The target is a nuclear transport factor 2 family protein from Gammaproteobacteria.

Target sequence: MNDSKKLEHFLHVQVEHWNKGDKEGFLGCYRDIAENGLDIEYVGYPKADPWVTLNAMWDQEREKIRIDILAAIVSGNEAACHHRNNRTTGEPATHTIELYKFENGHLSARYFIGR

Starting antibody Fv, with its heavy (HC) and light (LC) chains each numbered sequentially: VH: QVQLQQSGADLVRPGASVKLSCTASGFALFLFSIHWVKQRPEQGLEWIGRIRELFQDIKYAPKFQDKATLTADTSSNTAYLQLSSLTSEDTAVYYCGRALKSSSWGQGTTLTVSS VL: DIVMTQSQKLMSTSVGDRVSITCKASQIVKKLVAWYQQKPGQSPKPLIYLASKRQTGVPDRFTGSGSGTDFTLTINNVQSDDLADYFCLQDVSSPYTFGAGTKLELK

Modelled complex:
């Protein structure tokens, strides 16, 4: 599977595991694609350890959020996604824009959180 | 090592405002909910609210909605509790914590409102 | 608001005894109950979460039990270091609420 296909697969499958509550599958998607490293940045915030970040996101948000992918565009080794984060509590949905770069087994993710 | 360091004891006059601080070390504060709790001997422990800086999501107990303001500053890794229109009922020890169930509580700040 | 009632404000005990501290919720909280220990001049220390799971470093003589509305913290073989105030907490529904506390002291 070439890098573009790997990235496209990752974008959808990681959300599938999130929505069905499969933590090991969710983390596994990141392990599988990012064999040579993983960076995660929330734009406007300092970088933190990516695995601490993923676990904090799961532990605090998984039960409260179901994700719709509104757009996913892959071009070569880069992608842009638009997520709608539906809240199970009935509060208004929130939105994120996610930018990905996949290069030499390294995945870089930059998340923009809508206000 | 995960720590929360709170500002020192403060003595203030009725009607004033005060801003208590809670500085995190060993973790990125913006990734976690930070909770604030008030303690008085006869009233016990009262949850004031929590802030999730990453999502700009703040929740207050109804009793504190017009008394307390929660903020945070990512660059200093510090959360703040501002209390307004101080009265003798605000004399208490105030704690911050990373999640209520975690072992990461600050040491407490004693606030005295003198008449 | 969910009221957490600790009916015993003060319990007198001896070293080596077994004590049980109770907490009753005004409505169902399932297993989303925690227990805290607090000594004078110190911040509350978490002991138990999810009604029955011990925090790291908490001795196994501390056990939590219960579900629904009725919860118990049991201390077996009480030590002098266990003399403190004990609080329950529910975090199922905002505002999160604490019990009024139970003080454990020597006879």
């Amino acid at each position: 599977m070439n890098d573009s296909k790997k990235l496209e697969h990752f974008l959808h499958v990681q959300v599938e595991h999130w929505n069905k509550g499969d933590k090991e599958g969710f983390l596994g998607c990141y392990r599988d694609i990012a064999e040579n490293g993983l960076d995660i940045e929330y734009v406007g915030y300092p970088k933190a350890d990516p695995w601490v970040t993923l676990n904090a996101m799961w532990d605090q948000e998984r039960e409260k959020i179901r994700i719709d992918i509104l757009a996913a565009i892959v071009s070569g080794n880069e992608a842009a996604c638009h997520h709608r984060n539906n809240r199970t509590t009935g509060e208004p949905a929130t939105h994120t824009i996610e930018l990905y770069k996949f290069e030499n087994g390294h995945l870089s993710a930059r998340y923009f959180i809508g206000r | 090592q995960v720590q929360l360091q709170q500002s020192g004891a403060d003595l203030v006059r009725p009607g004033a405002s005060v801003k208590l601080s809670c500085t995190a070390s060993g973790f990125a504060l913006f990734l976690f909910s930070i909770h604030w709790v008030k303690q008085r001997p006869e009233q016990g422990l009262e949850w004031i609210g929590r802030i999730r800086e990453l999502f700009q999501d703040i929740k207050y107990a109804p009793k504190f909605q017009d008394k307390a303001t929660l903020t945070a500053d990512t660059s200093s890794n510090t959360a703040y509790l501002q209390l307004s229109s101080l009265t003798s009922e605000d004399t208490a020890v105030y704690y911050c914590g990373r999640a209520l169930k975690s072992s990461s509580w600050g040491q407490g700040t004693t606030l005295t409102v003198s008449s | 608001d969910i009221v957490m009632t600790q009916s015993q404000k003060l319990m007198s005990t001896s070293v080596g005894d077994r004590v049980s501290i109770t907490c009753k919720a005004s409505q169902i909280v399932k297993k989303l109950v925690a227990w805290y220990q607090q000594k004078p001049g110190q911040s509350p220390k978490p002991l138990i979460y999810l009604a029955s799971k011990r925090q790291t470093g908490v001795p196994d003589r501390f056990t939590g039990s219960g579900s629904g509305t009725d919860f118990t913290l049991t201390i077996n073989n009480v030590q002098s270091d266990d003399l403190a105030d004990y609080f329950c907490l529910q975090d199922v529904s905002s505002p999160y609420t604490f019990g009024a506390g139970t003080k454990l002291e020597l006879k």

All structures and binding outcomes here are computed predictions, not experimental measurements.

## Candidate 1

Is HC Leu31→Phe + HC Phe32→Met likely to strengthen binding?

Prediction: No, it probably weakens it greatly. In the starting design, these CDR-H1 residues cover target Tyr42, Thr53, Ala56 and Gln60. The edited binder has no reliable pose, so neither edit can be singled out.

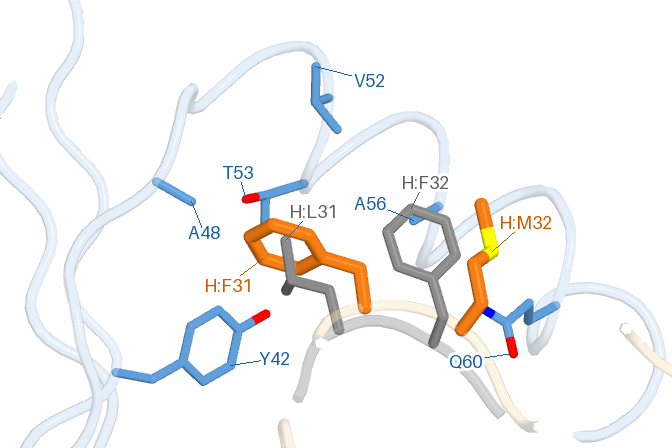
HC Leu31→Phe + HC Phe32→Met near target Tyr42, Thr53, Ala56 and Gln60, with old side chains gray, new ones orange and target residues blue. The close-ups each come from a single predicted structure, whose polar contacts are dashed; some don't hold up in repeat predictions, and the text doesn't count them.

## Candidate 2

Would HC Arg52→Lys + HC Lys59→Arg bind weaker than the running best, or stronger?

Prediction: Probably neither. In CDR-H2, HC Lys52 keeps the salt bridge to target Glu61 and the like-charge encounter with target Lys64. HC Arg59 turns a glancing contact with target Glu91 into a salt bridge, without evident benefit.

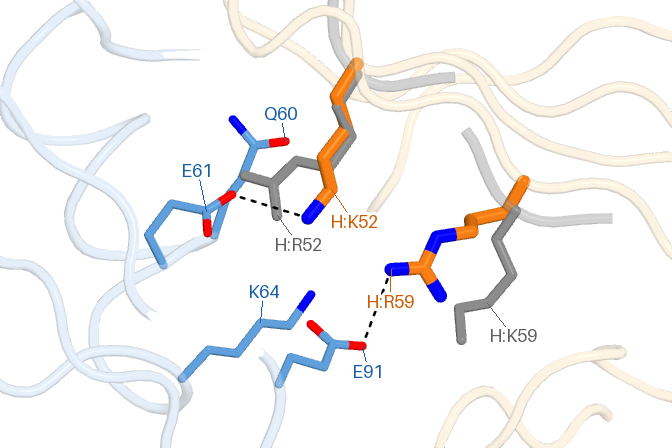
HC Arg52→Lys + HC Lys59→Arg with target Glu61, Lys64 and Glu91.

## Candidate 3

Would HC Leu31→Asp + HC Phe32→Gly compromise the binder's hold?

Prediction: Yes, likely severely. No dependable pose emerges. Trading two hydrophobic side chains for a charge and a bare backbone plausibly removes the packing against target Tyr42, Thr53 and Ala56.

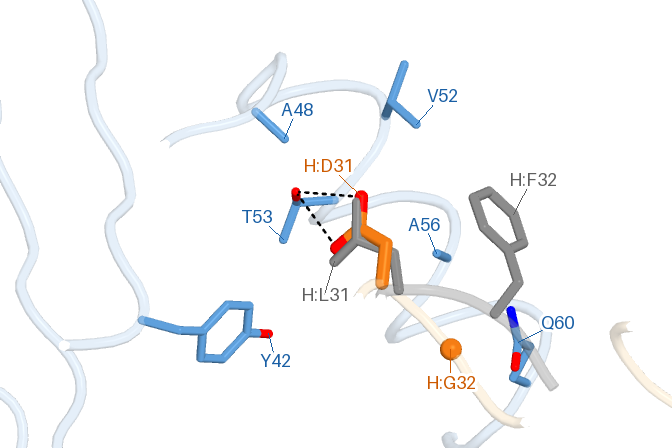
HC Leu31→Asp + HC Phe32→Gly with target Tyr42, Thr53 and Ala56.

## Candidate 4

Does HC Phe30→Ile + HC Leu54→Val improve binding?

Prediction: No, a large regression. HC Phe30 originally rests on target Tyr45 and Pro46, and HC Leu54 on target Tyr42, Tyr45 and Ile113. The shorter, beta-branched replacements may fit poorly, but the placement is too uncertain to tell.

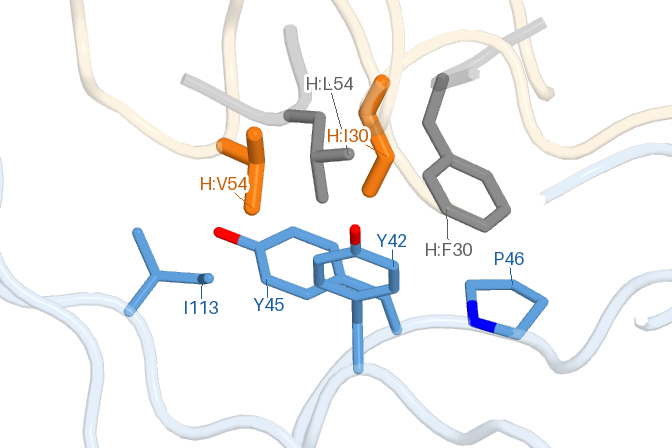
HC Phe30→Ile + HC Leu54→Val with target Tyr42, Tyr45, Pro46 and Ile113.

## Candidate 5

Is HC Phe32→Tyr + LC Val92→Ser likely to make the binder stickier?

Prediction: No, likely unchanged. Tyrosine retains the ring that lies against target Ala56 and Gln60. LC position 92, in CDR-L3, makes no lasting contact either way.

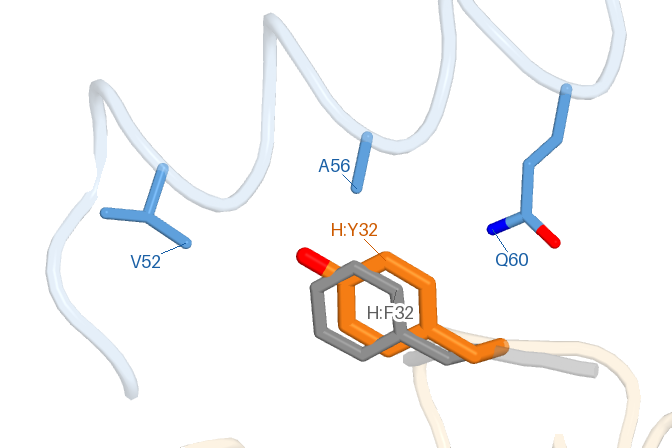
HC Phe32→Tyr with target Val52, Ala56 and Gln60.

## Candidate 6

Is LC Leu32→Phe + LC Ser93→Leu likely to strengthen binding?

Prediction: No, probably neutral. Neither original residue touches the target consistently. LC Phe32 in CDR-L1 now leans on target Glu63 and Lys64, while LC Leu93 grazes target Thr89. Such charged and polar partners may offer little reward for hydrophobic bulk.

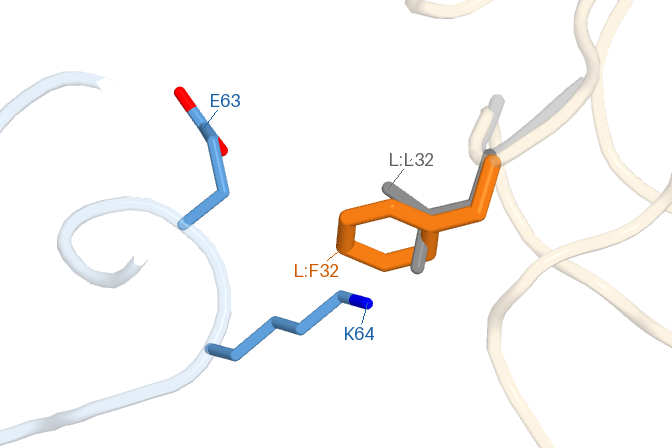
LC Leu32→Phe with target Glu63 and Lys64, the old binder superimposed on the new pose.

## Candidate 7

Would HC Leu31→Val + HC Ser33→Tyr bind weaker than the running best, or stronger?

Prediction: Weaker, most likely. HC Val31 still touches target Thr53 but no longer reaches target Tyr42. HC Tyr33 keeps its backbone hydrogen bond to target Gln60, adds packing there and hydrogen-bonds to target Glu61. Elsewhere, HC Gln56 loses its bond to target Arg115. The losses apparently outweigh the gains.

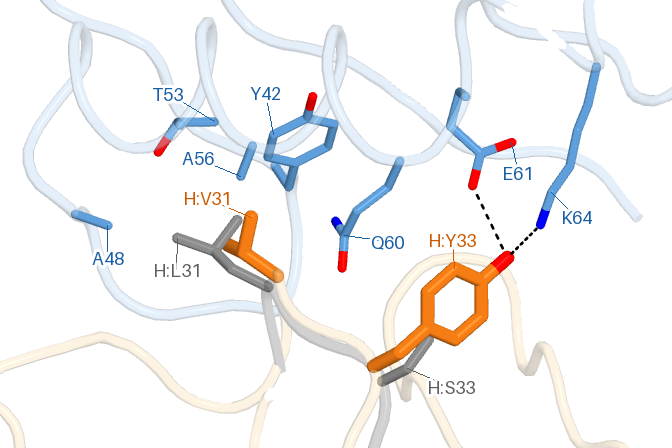
HC Leu31→Val + HC Ser33→Tyr with target Tyr42, Thr53, Gln60 and Glu61.

## Candidate 8

Would HC Phe32→Tyr + LC Leu32→Phe compromise the binder's hold?

Prediction: Unlikely; the hold probably stays the same. HC Tyr32 again preserves its packing, and LC Phe32 again meets target Glu63 and Lys64. Even a new backbone hydrogen bond between LC Asp91 and target Lys64 brings no clear gain.

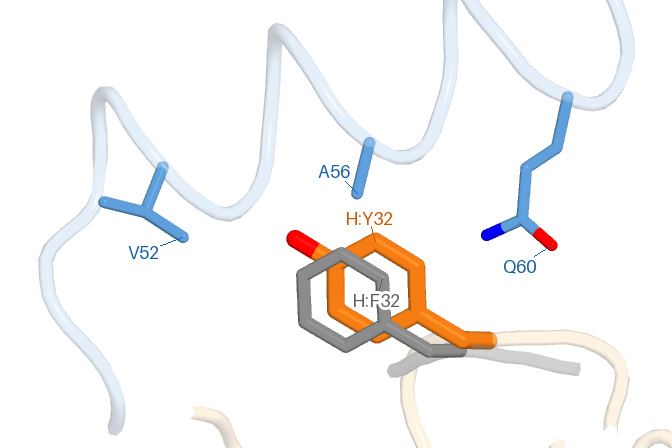
HC Phe32→Tyr with target Val52, Ala56 and Gln60.

## Candidate 9

Does HC Phe32→Tyr + HC Phe55→Met improve binding?

Prediction: No; it is neither better nor worse. HC Met55 takes over the ring's contacts with target Glu61 and Ile113, suggesting that this position need not be aromatic. HC Tyr32 sits as before, though HC Leu31 loses its backbone hydrogen bond to target Gln60.

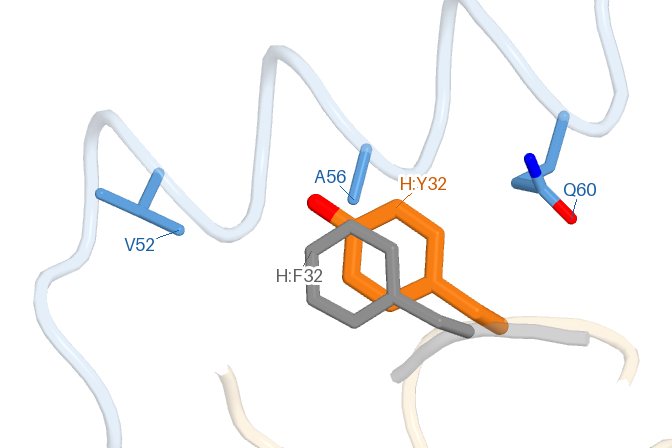
HC Phe32→Tyr beside target Ala56 and Gln60.

## Candidate 10

Is HC Ala28→Leu + HC Phe32→Tyr likely to make the binder stickier?

Prediction: Yes, likely stickier. In CDR-H1, HC Ala28 only brushes target Ala48, whereas the longer leucine settles against it. HC Tyr32 keeps the usual contacts and has appeared in three neutral candidates, so leucine is the likelier cause. The gain comes despite lost packing between HC Leu31 and target Thr53, and between HC Glu53 and target Tyr45. Both edits enter the running best.

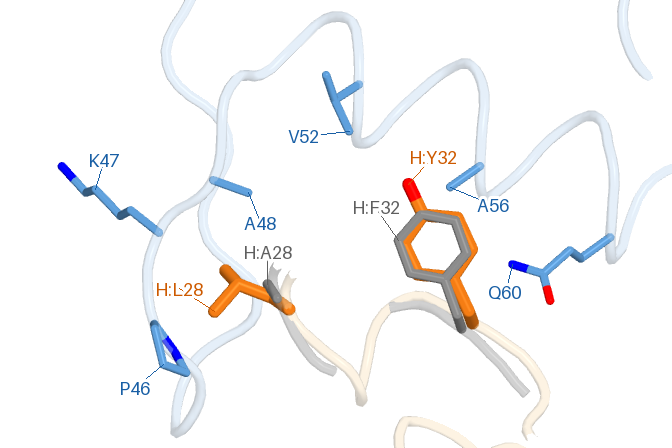
HC Ala28→Leu + HC Phe32→Tyr with target Ala48, Ala56 and Gln60.

## Candidate 11

Is HC Arg52→Tyr + LC Ser93→Leu likely to strengthen binding?

Prediction: Yes, likely. HC position 52 gives up its salt bridge to target Glu61, instead laying a ring against that residue and hydrogen-bonding to target Gln60. HC Leu31 regains target Thr53. LC Leu93 only skims target Thr89, so tyrosine's mix of packing and polarity probably matters more, although it is not tested alone. Both edits are carried forward.

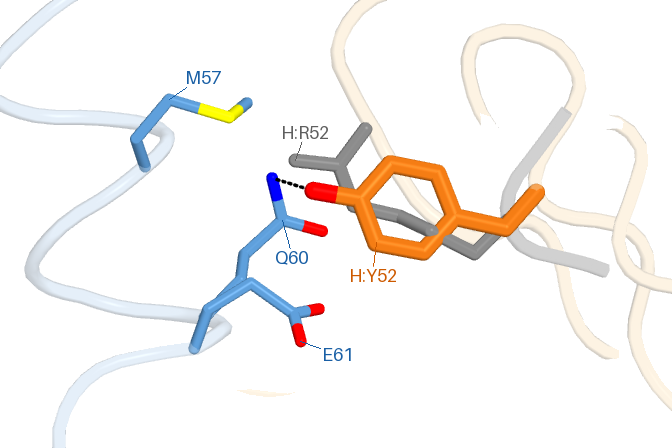
HC Arg52→Tyr with target Met57, Gln60 and Glu61.

## Candidate 12

Would HC Leu54→Gly + LC Leu50→Gln bind weaker than the running best, or stronger?

Prediction: Probably neither; roughly equal. Glycine surrenders most of the leucine's contact with target Tyr42, Tyr45 and Met57. However, HC Phe30 and HC Leu31 now press on target Tyr42, and HC Glu53 gains a hydrogen bond to target Tyr45, perhaps compensating. In CDR-L2, LC position 50 remains marginal, near target Glu63.

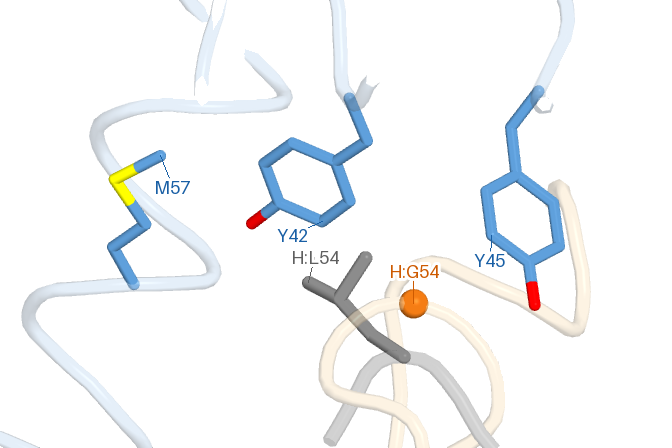
HC Leu54→Gly with target Tyr42, Tyr45 and Met57.

## Candidate 13

Would HC Leu54→Phe + LC Leu32→Met compromise the binder's hold?

Prediction: Yes, likely badly. No convincing pose remains. A rigid ring may crowd target Tyr42, Tyr45 and Met57. But LC Leu32 lies against target Glu63 and Lys64 in the running best, so its replacement could also contribute.

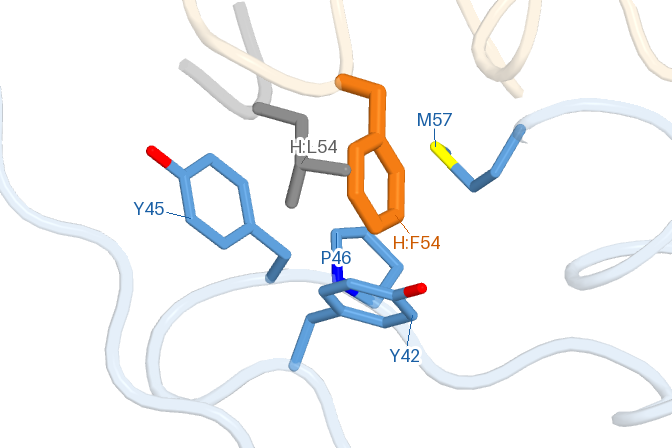
HC Leu54→Phe with target Tyr42, Tyr45 and Met57.

## Candidate 14

Does HC Phe55→Arg + HC Leu100→Asn improve binding?

Prediction: Yes, an improvement. HC Phe55 offers only packing, against target Met57, Glu61 and Ile113. Arginine keeps the Ile113 contact while adding a salt bridge to target Glu61 and a hydrogen bond to target Thr96. In CDR-H3, HC Asn100 replaces a faint touch with a hydrogen bond to the backbone of target Asp59.

Nearby, HC Tyr52 shifts its hydrogen bond from target Gln60 to Glu61, and HC Asp57 pairs with target Arg87. Better polar matching plausibly explains the gain, though the credit cannot be divided. Both edits join the running best.

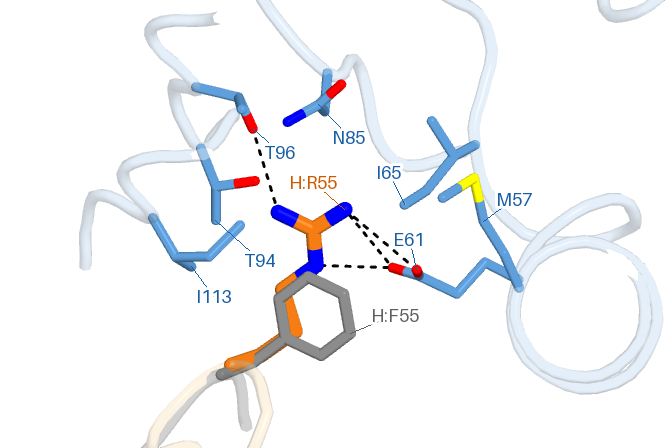
HC Phe55→Arg with target Met57, Glu61, Thr96 and Ile113.

## Candidate 15

Is HC Leu54→Met + HC Arg55→Lys likely to make the binder stickier?

Prediction: No, likely unchanged. HC Met54 preserves contact with target Tyr42. HC Lys55 merely rests against target Glu61, losing the salt bridge and the contacts with target Thr96 and Ile113. New packing by HC Tyr52 and LC Val92 may compensate, but arginine's network seems dispensable.

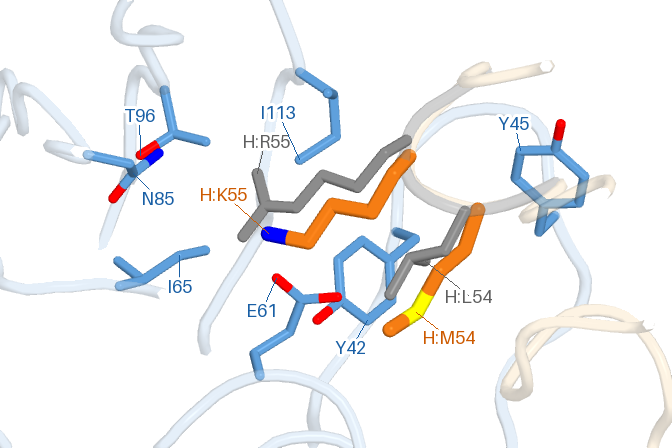
HC Leu54→Met + HC Arg55→Lys with target Tyr42, Glu61, Thr96 and Ile113.

## Candidate 16

Is LC Tyr49→Phe + LC Asp91→Glu likely to strengthen binding?

Prediction: No, it probably weakens it sharply. LC Asp91 in CDR-L3 holds target Lys64 through a salt bridge and a backbone hydrogen bond. Glutamate has the same charge but loses both, perhaps because it is too long. The framework edit at LC position 49 also removes a slight contact with target Asp59.

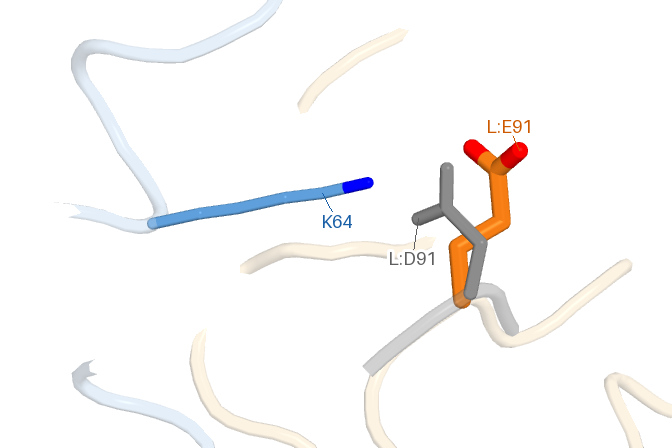
LC Asp91→Glu with target Lys64.

## What the target wants

The best design is candidate 14, predicted to bind far better than the start. It carries HC Ala28→Leu + HC Phe32→Tyr + HC Arg52→Tyr + HC Phe55→Arg + HC Leu100→Asn + LC Ser93→Leu.

Final sequence: VH: QVQLQQSGADLVRPGASVKLSCTASGFLLFLYSIHWVKQRPEQGLEWIGRIYELRQDIKYAPKFQDKATLTADTSSNTAYLQLSSLTSEDTAVYYCGRANKSSSWGQGTTLTVSS VL: DIVMTQSQKLMSTSVGDRVSITCKASQIVKKLVAWYQQKPGQSPKPLIYLASKRQTGVPDRFTGSGSGTDFTLTINNVQSDDLADYFCLQDVLSPYTFGAGTKLELK

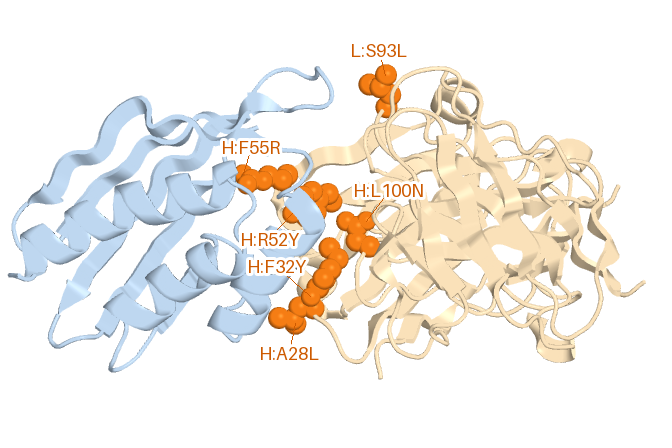
The final complex, with the target pale blue, the binder pale orange and side chains that differ from the start as orange spheres.

The predictions favor a hydrophobic CDR-H1: HC Leu28 against target Ala48, HC Phe30 against target Tyr45 and Pro46, HC Leu31 against target Tyr42 and Thr53, and phenylalanine or tyrosine at HC position 32 over target Ala56 and Gln60.

Around the target's charged residues, they favor well-fitted polar partners: HC Tyr52 and HC Arg55 (or lysine) by target Glu61, HC Asn100 at the backbone of target Asp59, and the short LC Asp91 at target Lys64. HC position 54 accepts leucine, methionine or even glycine.

The edits to avoid, each seen only as part of a pair, are replacing HC Phe30 or HC Leu31, removing the ring at HC position 32, putting valine or phenylalanine at HC position 54, and lengthening LC Asp91. An added contact does not by itself guarantee better predicted binding.